# Editing a nanobody against indole-3-glycerol phosphate synthase

The surface this nanobody covers is a mostly helical patch on indole-3-glycerol phosphate synthase from Magnetococcus marinus, an enzyme of tryptophan biosynthesis. Leucine, valine and alanine side chains lie among charged ones there, with short stretches of loop alongside.

Target sequence: MDILQKIMQQKAQEVAIRRGQVSEAALLQRVKYAPPTQGFAHALLSRAQQGQNGVIAEVKRGSPSKGRIYPEHLAWQPAQIAESYRANGAACISCLTDETFFMGHDAFLQAIRAAVACPVLRKDFLYHSYQVVEARSLGADAILLIMAVLETPQAQELEAAARELGMDVLVEVHDERELEQAHELKTPLMGVNNRNLKTFVTDIETSFRLAARMEKGRLAISESGLNTPEDLARLNEAGIFSFLIGESLMRGGEPGGALAQLLGREVV

Starting nanobody (VHH), 116 residues: QVQLQESGGGLVQAGGSLRLSCVASGRTISGNLMVWFRQAPGKERKFVAAILASLTGYAESVKGRFTISRDNAKNTVHLQMNSLKPEDTAVYYCHSYNFRTQEQYWGKGTQVTVSS

Backbone model:
């Protein structure tokens, strides 16, 4: 069983437990008290329209492929990391909430939402509309839909729920088949993951290949394998100004400083 | 401005069924959380059922007996009430909440009376 299948099996068990603890009815009532969303898509589109790099800076403690990424000897302070990201040029924040495989937690998202005044993506593995309403109740401004694990009608239903809740959707694709499926969605935000989730091989050429095939009006967002300003400059030459970056920012233990350096800014 | 109009209430024997409708005018209900509440005499208004996109939720006391549905083409929300009990007697209110505008609206209610 590949890692993606393991993640989705675990996620199904987690959702079943959560639905037993907080019913759909209770969650629908709770979500009415969530603050208005901040414009996740707008933050990225406005930067790209001005030819400026828009980074979704990711708060990521670990991953299935790398294990622990953020140094173990440093205190884990997700809110402070997000504040530093924002001060050092982040357009948006991404927060891993998957516990088992990414060492994430819902509490990290809540802490980040309370600490920063910029849009926040809940980075998790969604398959059920319960999780979409849950994301809104936690303060997310956007959700992630991964075409590798969703049928097109299922993704459309989840997108509809997110849009009704005032959230934006980042749809993630890995190849041309998934891109064509994603074109059936309304979101402009097209995340191209350069990392194969089964083999963990990372190839930045995936972004160039898929961006060339995107429908007019879609915003390409390059994910994974982005380490240097030269990587971003190369993608800029292809008209790609939006990026989701985590591992390379987190592994040195000074994520805000790493972001500033990546963007060619003075560290704050 | 949204106006909500409930209909379909009335007198019914215990064990019977009723179908309530809530028709919205002024603006589409697409993109809104739609909720049914009820208020028994001398008691607080209580949640009955809600629908948002494909997600539905029910109060424990009505689970398995009531079904909420939405017809966006007719701008209508329904509450199918089966196996009615005297304790379901109340005025039933339709409520609309839009997350993007934070606007909310209430209907005037429809009376449901379940005789034993």
């Amino acid at each position: 069983m590949d890692i993606l299948q393991k993640i989705m099996q675990q996620k199904a068990q987690e959702v079943a437990i959560r639905r037993g603890q907080v019913s759909e009815a209770a969650l629908l009532q709770r979500v009415k008290y969530a603050p208005p969303t901040q414009g996740f898509a707008h933050a990225l589109l406005s930067r790209a329209q001005q030819g400026q790099n828009g980074v979704i800076a990711e708060v990521k403690r670990g991953s299935p492929s790398k294990g622990r990424i953020y140094p173990e000897h440093l205190a884990w302070q997700p809110a402070q990391i997000a504040e530093s990201y924002r001060a050092n040029g982040a357009a948006c924040i991404s927060c891993l909430t998957d516990e088992t495989f990414f060492m994430g937690h819902d509490a990290f998202l809540q802490a980040i939402r309370a600490a920063v005044a910029c849009p926040v993506l809940r980075k998790d593995f969604l398959y059920h509309s319960y999780q979409v309403v849950e994301a809104r109740s936690l303060g997310a401004d956007a959700i992630l839909l991964i075409m590798a694990v969703l049928e097109t009608p299922q993704a459309q239903e989840l997108e509809a729920a997110a849009r009704e809740l005032g959230m934006d959707v980042l749809v993630e694709v890995h190849d041309e088949r998934e891109l064509e499926q994603a074109h059936e969605l309304k979101t402009p935000l097209m995340g191209v993951n350069n990392r194969n989730l089964k083999t963990f091989v990372t190839d930045i050429e995936t972004s160039f290949r898929l961006a060339a095939r995107m429908e007019k009006g879609r915003l390409a967002i390059s994910e994974s394998g982005l380490n240097t300003p030269e990587d971003l400059a190369r993608l800029n030459e292809a008209g790609i100004f939006s990026f989701l970056i985590g591992e390379s920012l987190m592994r040195g233990g000074e994520p805000g400083g790493a972001l500033a350096q990546l963007l060619g800014r003075e560290v704050v | 401005q949204v106006q909500l109009q409930e209909s379909g209430g009335g007198l019914v024997q215990a064990g019977g069924s009723l179908r309530l409708s809530c028709v919205a005018s002024g603006r589409t209900i697409s993109g809104n959380l739609m909720v049914w509440f009820r208020q028994a005499p001398g008691k607080e208004r209580k949640f009955v059922a809600a629908i948002l996109a494909s997600l539905t939720g029910y109060a424990e006391s009505v689970k398995g007996r009531f079904t909420i549905s939405r017809d966006n083409a007719k701008n209508t929300v329904h509450l199918q009430m089966n196996s009615l009990k005297p304790e379901d007697t109340a005025v039933y209110y339709c409520h609309s909440y839009n997350f993007r505008t934070q606007e909310q609206y209430w209907g005037k209610g429809t009376q449901v009376t379940v005789s034993s």

None of these binders has been made or assayed, so all structures and binding effects are predictions. Numbering runs sequentially along each chain and follows no antibody scheme. Each variant is built on, and compared with, the best design so far, called the template.

## L55Q and F99L

Problem: Do L55Q and F99L improve binding, or are they a liability?

Solution: They are predicted to be a serious liability. In the template, Leu55 of CDR2 rests against the target's Glu24, Leu28 and Val133, while Phe99 of CDR3 meets its Val31, Lys32 and Leu165. The variant has no reliable placement. Making one hydrophobic contact polar and shrinking another could each be costly, but their effects cannot be separated. The template stays.

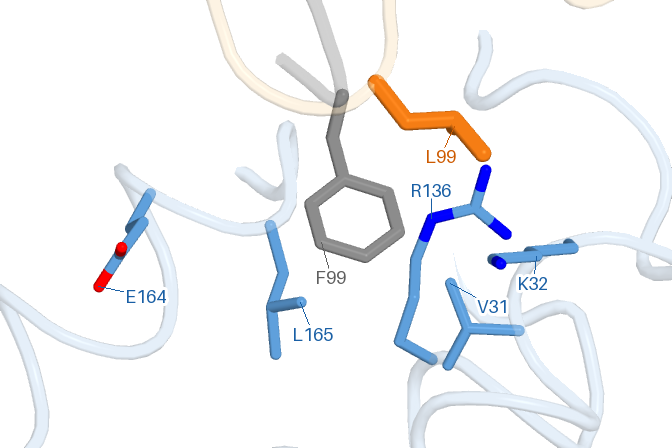
F99L near target Val31, Lys32 and Leu165, with the old side chain gray, the new one orange and target residues blue. Each close-up shows one of several predicted models, with close polar atoms joined by dashes; a bond that most other predictions lack is treated as absent in the text.

## G57S

Problem: Is G57S harmful or helpful?

Solution: Harmful, according to the prediction. Gly57 in CDR2 only grazes target Glu24, Ala25 and Leu28, whereas serine touches Ala25 and hydrogen-bonds to its backbone. Other contacts appear, including a hydrogen bond from binder His95 to target Lys32. However, the binder's Leu52 and Leu55 both lose target Leu28, and its Phe47 loses target Gln29. The lost packing may outweigh the gains, and glycine is kept.

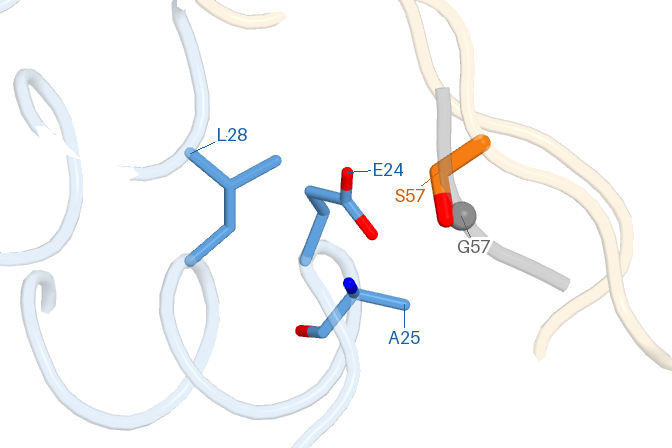
G57S beside target Glu24, Ala25 and Leu28.

## Y58W

Problem: Could Y58W weaken the interaction with the target?

Solution: Yes, it is expected to weaken it greatly. Tyr58 in CDR2 just brushes target Ala25, yet with tryptophan no convincing complex emerges. So light a contact does not explain so large a loss. The template keeps tyrosine.

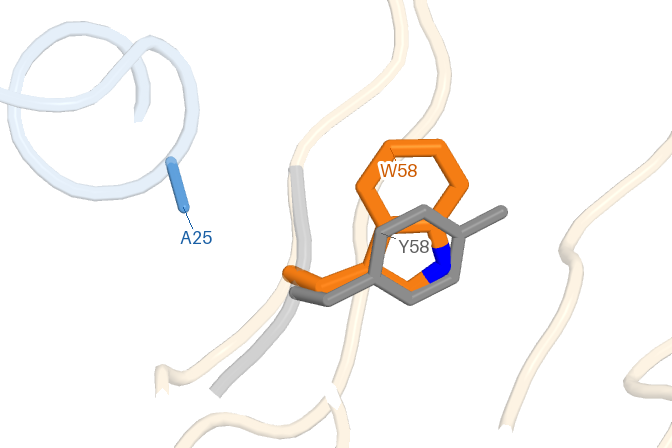
Y58W beside target Ala25.

## V35T

Problem: What's the likely effect of V35T?

Solution: No real change in binding is predicted. Val35 in CDR1 hardly reaches target Gln29, and threonine makes no lasting contact with the target. The two side chains have similar shapes, which may be why a hydroxyl is tolerated at this marginal position. The edit is not carried forward.

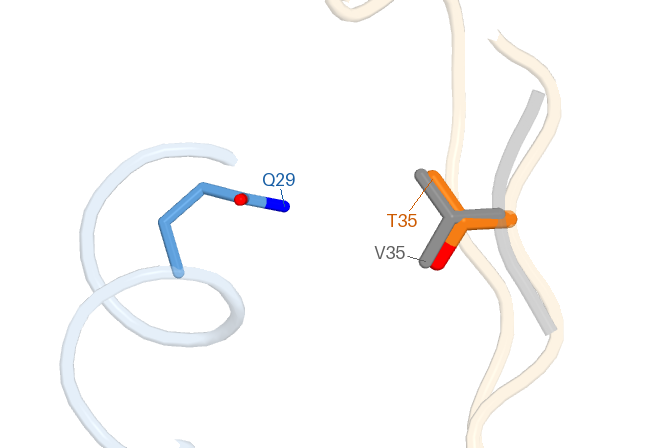
V35T near target Gln29.

## Y58K and F99Y

Problem: Do Y58K and F99Y improve binding, or are they a liability?

Solution: They are a major liability for modelled binding. Lysine puts a flexible, charged chain where binder Tyr58 skims target Ala25. Tyrosine adds a hydroxyl to the binder ring lying against target Val31, Lys32 and Leu165. Burying a hydroxyl without a partner can be costly, but the variant has no dependable pose, and either edit could be responsible. Neither is kept.

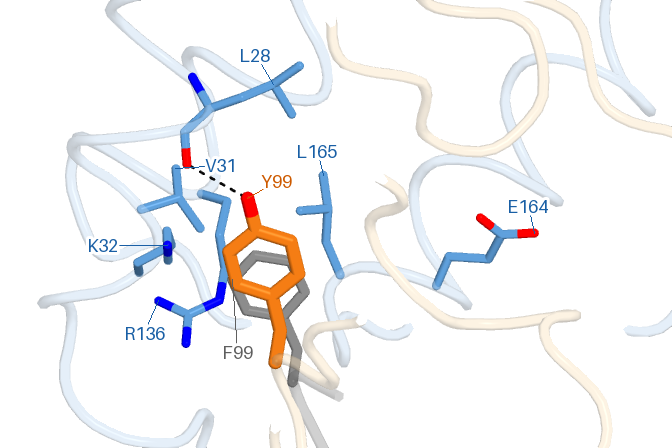
F99Y among target Leu28, Val31, Lys32 and Leu165.

## L55W

Problem: Is L55W harmful or helpful?

Solution: Very harmful, as computed. Binder Leu55 fits against target Glu24, Leu28 and Val133, and with tryptophan the nanobody cannot be placed with confidence. The side chain remains largely hydrophobic, so the size or shape of its double ring is the likelier difficulty. The template is unchanged.

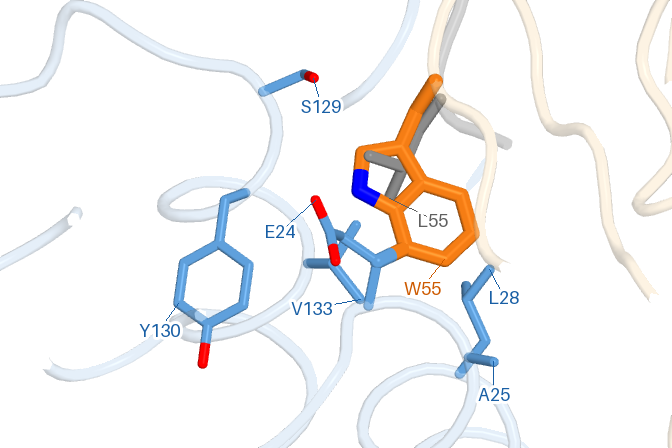
L55W among target Glu24, Leu28, Tyr130 and Val133.

## G31Q

Problem: Could G31Q weaken the interaction with the target?

Solution: Unlikely; it is predicted to strengthen it. Gly31 in CDR1 scarcely reaches target Glu164, while glutamine lies against it. That glutamate already forms a salt bridge with binder Arg70 and a hydrogen bond with the backbone of binder Ala53, and a long, neutral, polar chain plausibly suits this setting. Elsewhere, binder Ser54 gains a hydrogen bond to target Ser129, and binder Leu33 loses target Lys32. This variant becomes the template.

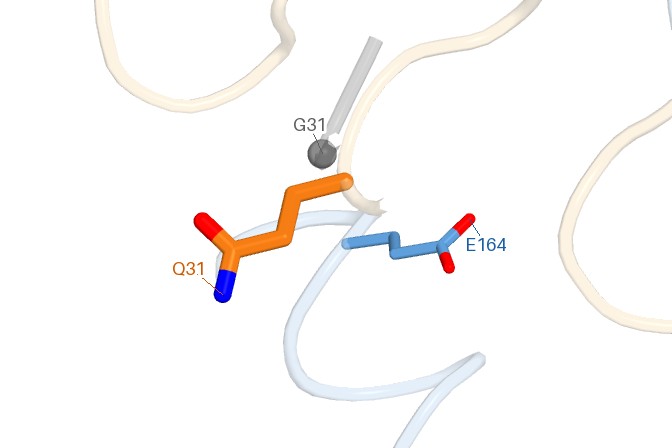
G31Q beside target Glu164.

## N32K and F99Y

Problem: What's the likely effect of N32K with F99Y?

Solution: A large loss in predicted binding. Asn32 in CDR1 lightly touches target Glu164, so lysine might seem to offer a salt bridge, but no credible complex forms. F99Y again alters the binder ring against target Val31, Lys32 and Leu165. Its presence in another poor variant casts suspicion on the hydroxyl without isolating it. Both edits are dropped.

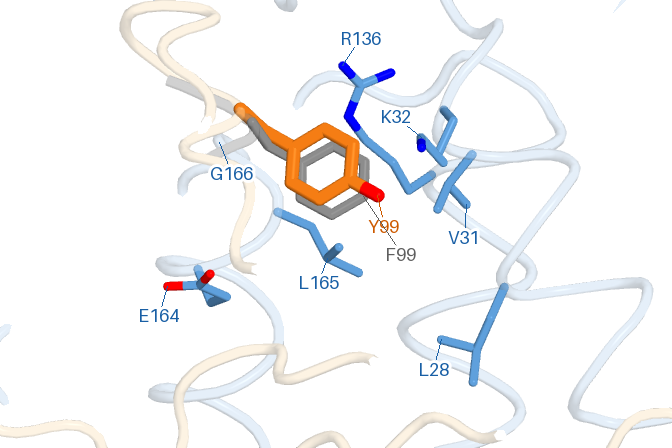
F99Y with target Val31, Lys32, Glu164 and Leu165.

## F99W

Problem: Does F99W improve binding, or is it a liability?

Solution: It's a severe liability in the prediction. Binder Phe99 nestles among target Val31, Lys32 and Leu165, whereas the tryptophan variant finds no reliable position. Because this edit stands alone, it suggests that being aromatic is not enough and that the site has little room for a larger ring. Phenylalanine stays.

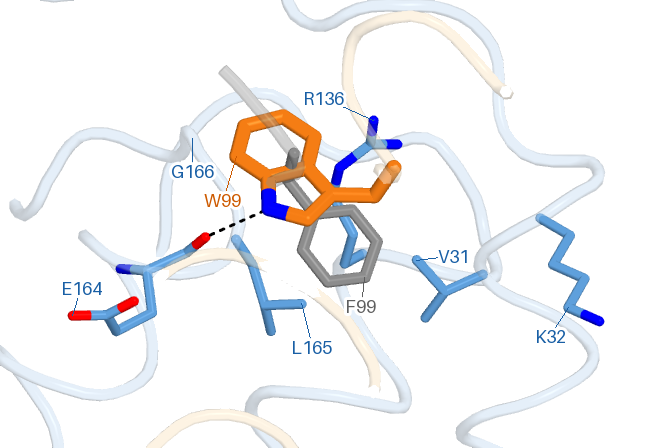
F99W among target Val31, Lys32, Arg136 and Leu165.

## N32D

Problem: Is N32D harmful or helpful?

Solution: Strongly harmful to expected binding. Binder Asn32 has a glancing contact with target Glu164, and aspartate holds no steady contact at all. The shapes are nearly the same, so repulsion from the glutamate is a reasonable guess, though the contacts alone do not account for the size of the loss. Asparagine is retained.

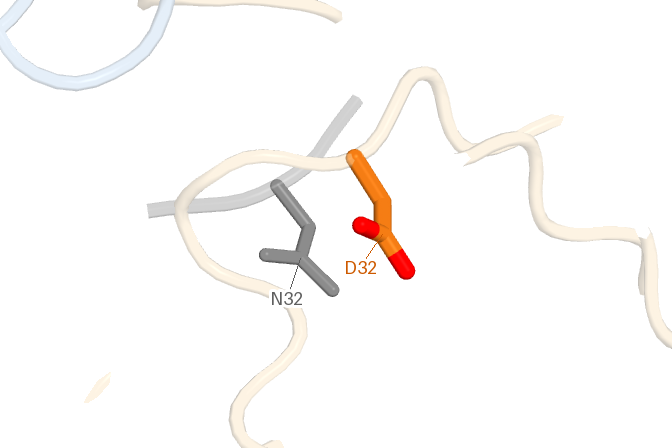
N32D, with no target residue close enough to be drawn.

## A50I and S54V

Problem: Could A50I and S54V weaken the interaction with the target?

Solution: Yes, the modelled interaction is far weaker. In CDR2, Ala50 touches target Leu28, and isoleucine reaches target Ala25 as well. Binder Ser54 hydrogen-bonds to target Ser129 and Glu157; valine still touches Glu157 but has no hydroxyl to make those bonds. Binder Leu55 also loses target Tyr130. Crowding, lost hydrogen bonds or both could be to blame, and the template stands.

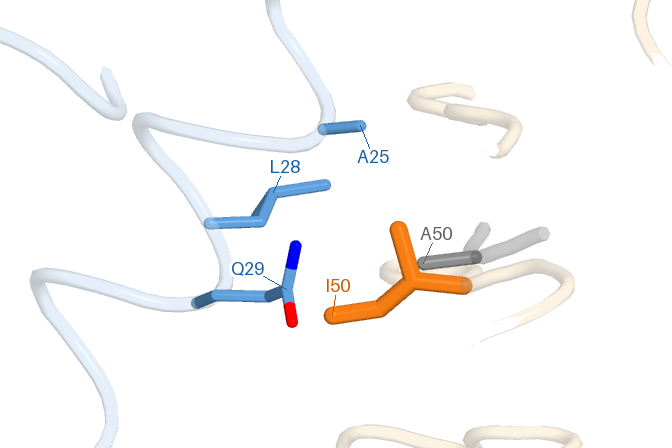
A50I near target Ala25, Leu28 and Gln29.

## L55F and Y97F

Problem: What's the likely effect of L55F with Y97F?

Solution: A gain in predicted binding. Binder Phe55 keeps leucine's contacts with target Glu24, Leu28, Tyr130 and Val133 and adds Ser129. A single flat ring may fill a space that tryptophan overfills. In CDR3, Phe97 leans on target Lys32 just as tyrosine does, so that contact needs no hydroxyl.

Binder Leu33 regains target Lys32, and binder Ala53 picks up target Ala160. In exchange, the binder's Leu52 and Phe99 lose target Leu28 and Lys32, respectively, and its Ser54 loses the bond to target Ser129. Neither edit can be credited alone, and both enter the template.

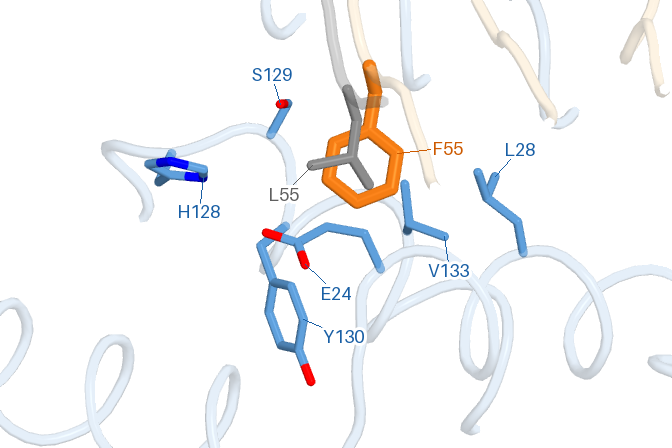
L55F among target Glu24, Leu28, Ser129, Tyr130 and Val133.

## A50L and F55T

Problem: Do A50L and F55T improve binding, or are they a liability?

Solution: They are computed to be a heavy liability. Leucine adds bulk where binder Ala50 meets target Leu28, while small, polar threonine replaces the ring spanning target Leu28, Tyr130, Val133 and their neighbours. No trustworthy pose results. The pair may overfill one spot and empty another, and neither edit is adopted.

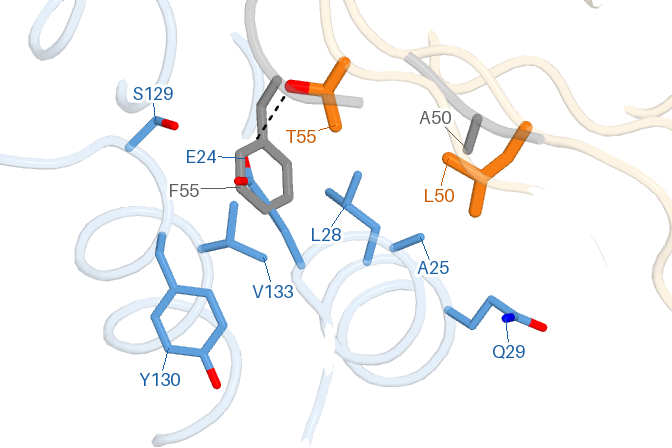
F55T and A50L near target Glu24, Ala25, Leu28, Tyr130 and Val133.

## L33Y and Y58H

Problem: Are L33Y and Y58H harmful or helpful?

Solution: Very harmful, the prediction suggests. Leu33 in CDR1 lies against target Lys32, but tyrosine instead meets target Leu45 and Gln49, outside the original patch. Binder His58 loses tyrosine's faint touch on target Ala25. The nanobody appears to have shifted to a different pose, and either edit could be the cause. The template remains as it is.

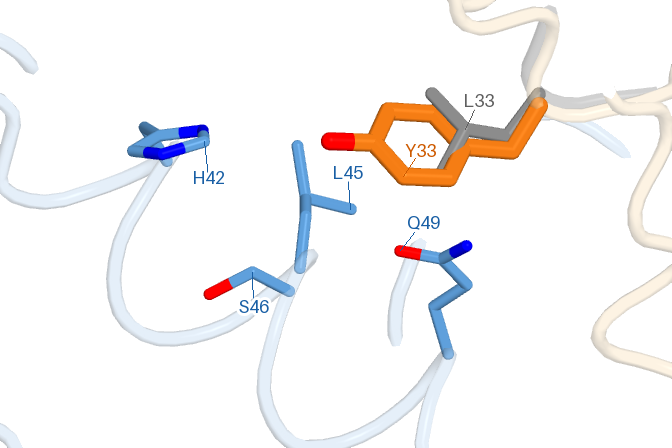
L33Y near target His42, Leu45, Ser46 and Gln49, with the old binder laid onto the new pose.

## R100Y

Problem: Could R100Y weaken the interaction with the target?

Solution: Yes, weaker binding is predicted. Arg100 in CDR3 hydrogen-bonds to the backbone of target Arg163 and rests on target Gly166. Tyrosine does both too, although binder Ala53 loses target Ala160. These contacts explain little; arginine's positive charge may suit the backbone carbonyls at the end of this target helix. Arginine is kept.

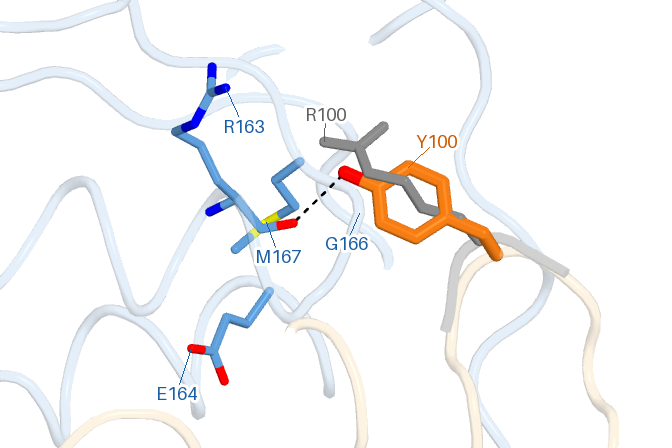
R100Y beside target Arg163, Glu164, Gly166 and Met167.

## Q102M

Problem: What's the likely effect of Q102M?

Solution: A gain in binding is expected. Both glutamine and methionine at this CDR3 position sit against target Pro36, but methionine's nonpolar chain is probably a better match for the proline ring. Binder Phe99 also recovers its contact with target Lys32, which may contribute. The edit joins the template.

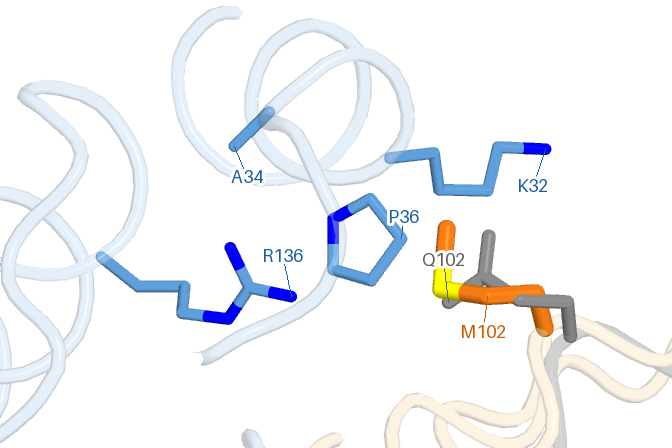
Q102M near target Lys32, Ala34, Pro36 and Arg136.

## G31Q, L55F, Y97F and Q102M together

The best design overall carries these four edits. Its modelled interface is confident, and it is predicted to bind far better than the starting nanobody.

Final sequence: QVQLQESGGGLVQAGGSLRLSCVASGRTISQNLMVWFRQAPGKERKFVAAILASFTGYAESVKGRFTISRDNAKNTVHLQMNSLKPEDTAVYYCHSFNFRTMEQYWGKGTQVTVSS

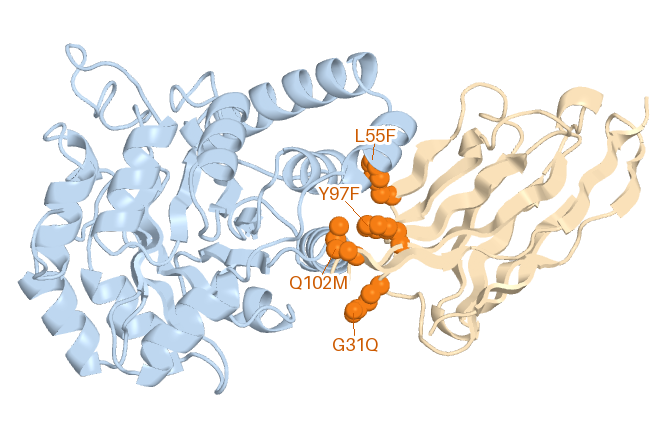
The whole final complex, with the target pale blue, the binder pale orange and the side chains changed from the start as orange spheres.

What does this target want from a binder? The predictions favor two hydrophobic anchors of limited size: binder Phe55 against target Leu28, Tyr130 and Val133, and binder Phe99 against target Val31, Lys32 and Leu165. Nonpolar side chains support them, with the binder's Phe47 on target Ala25 and Gln29, its Leu33 and Phe97 on target Lys32, and its Met102 on target Pro36.

Around target Glu164, they favor the binder's neutral Gln31 and Asn32, its positive Arg70 and the backbone hydrogen bond from its Ala53. Binder Arg100 is preferred to tyrosine beside the backbone of target Arg163. A small residue at binder position 50 and a hydroxyl at 54 also look worth keeping, though that evidence comes only from paired edits.

The predictions argue against tryptophan at binder positions 55, 58 or 99, aspartate at 32 and serine at 57, and less certainly against polar side chains at 55 or tyrosine at 99. They also discourage treating lightly touching residues as free to change, since binder Asn32, Gly57 and Tyr58 hardly meet the target, yet a single edit at each lowers predicted binding.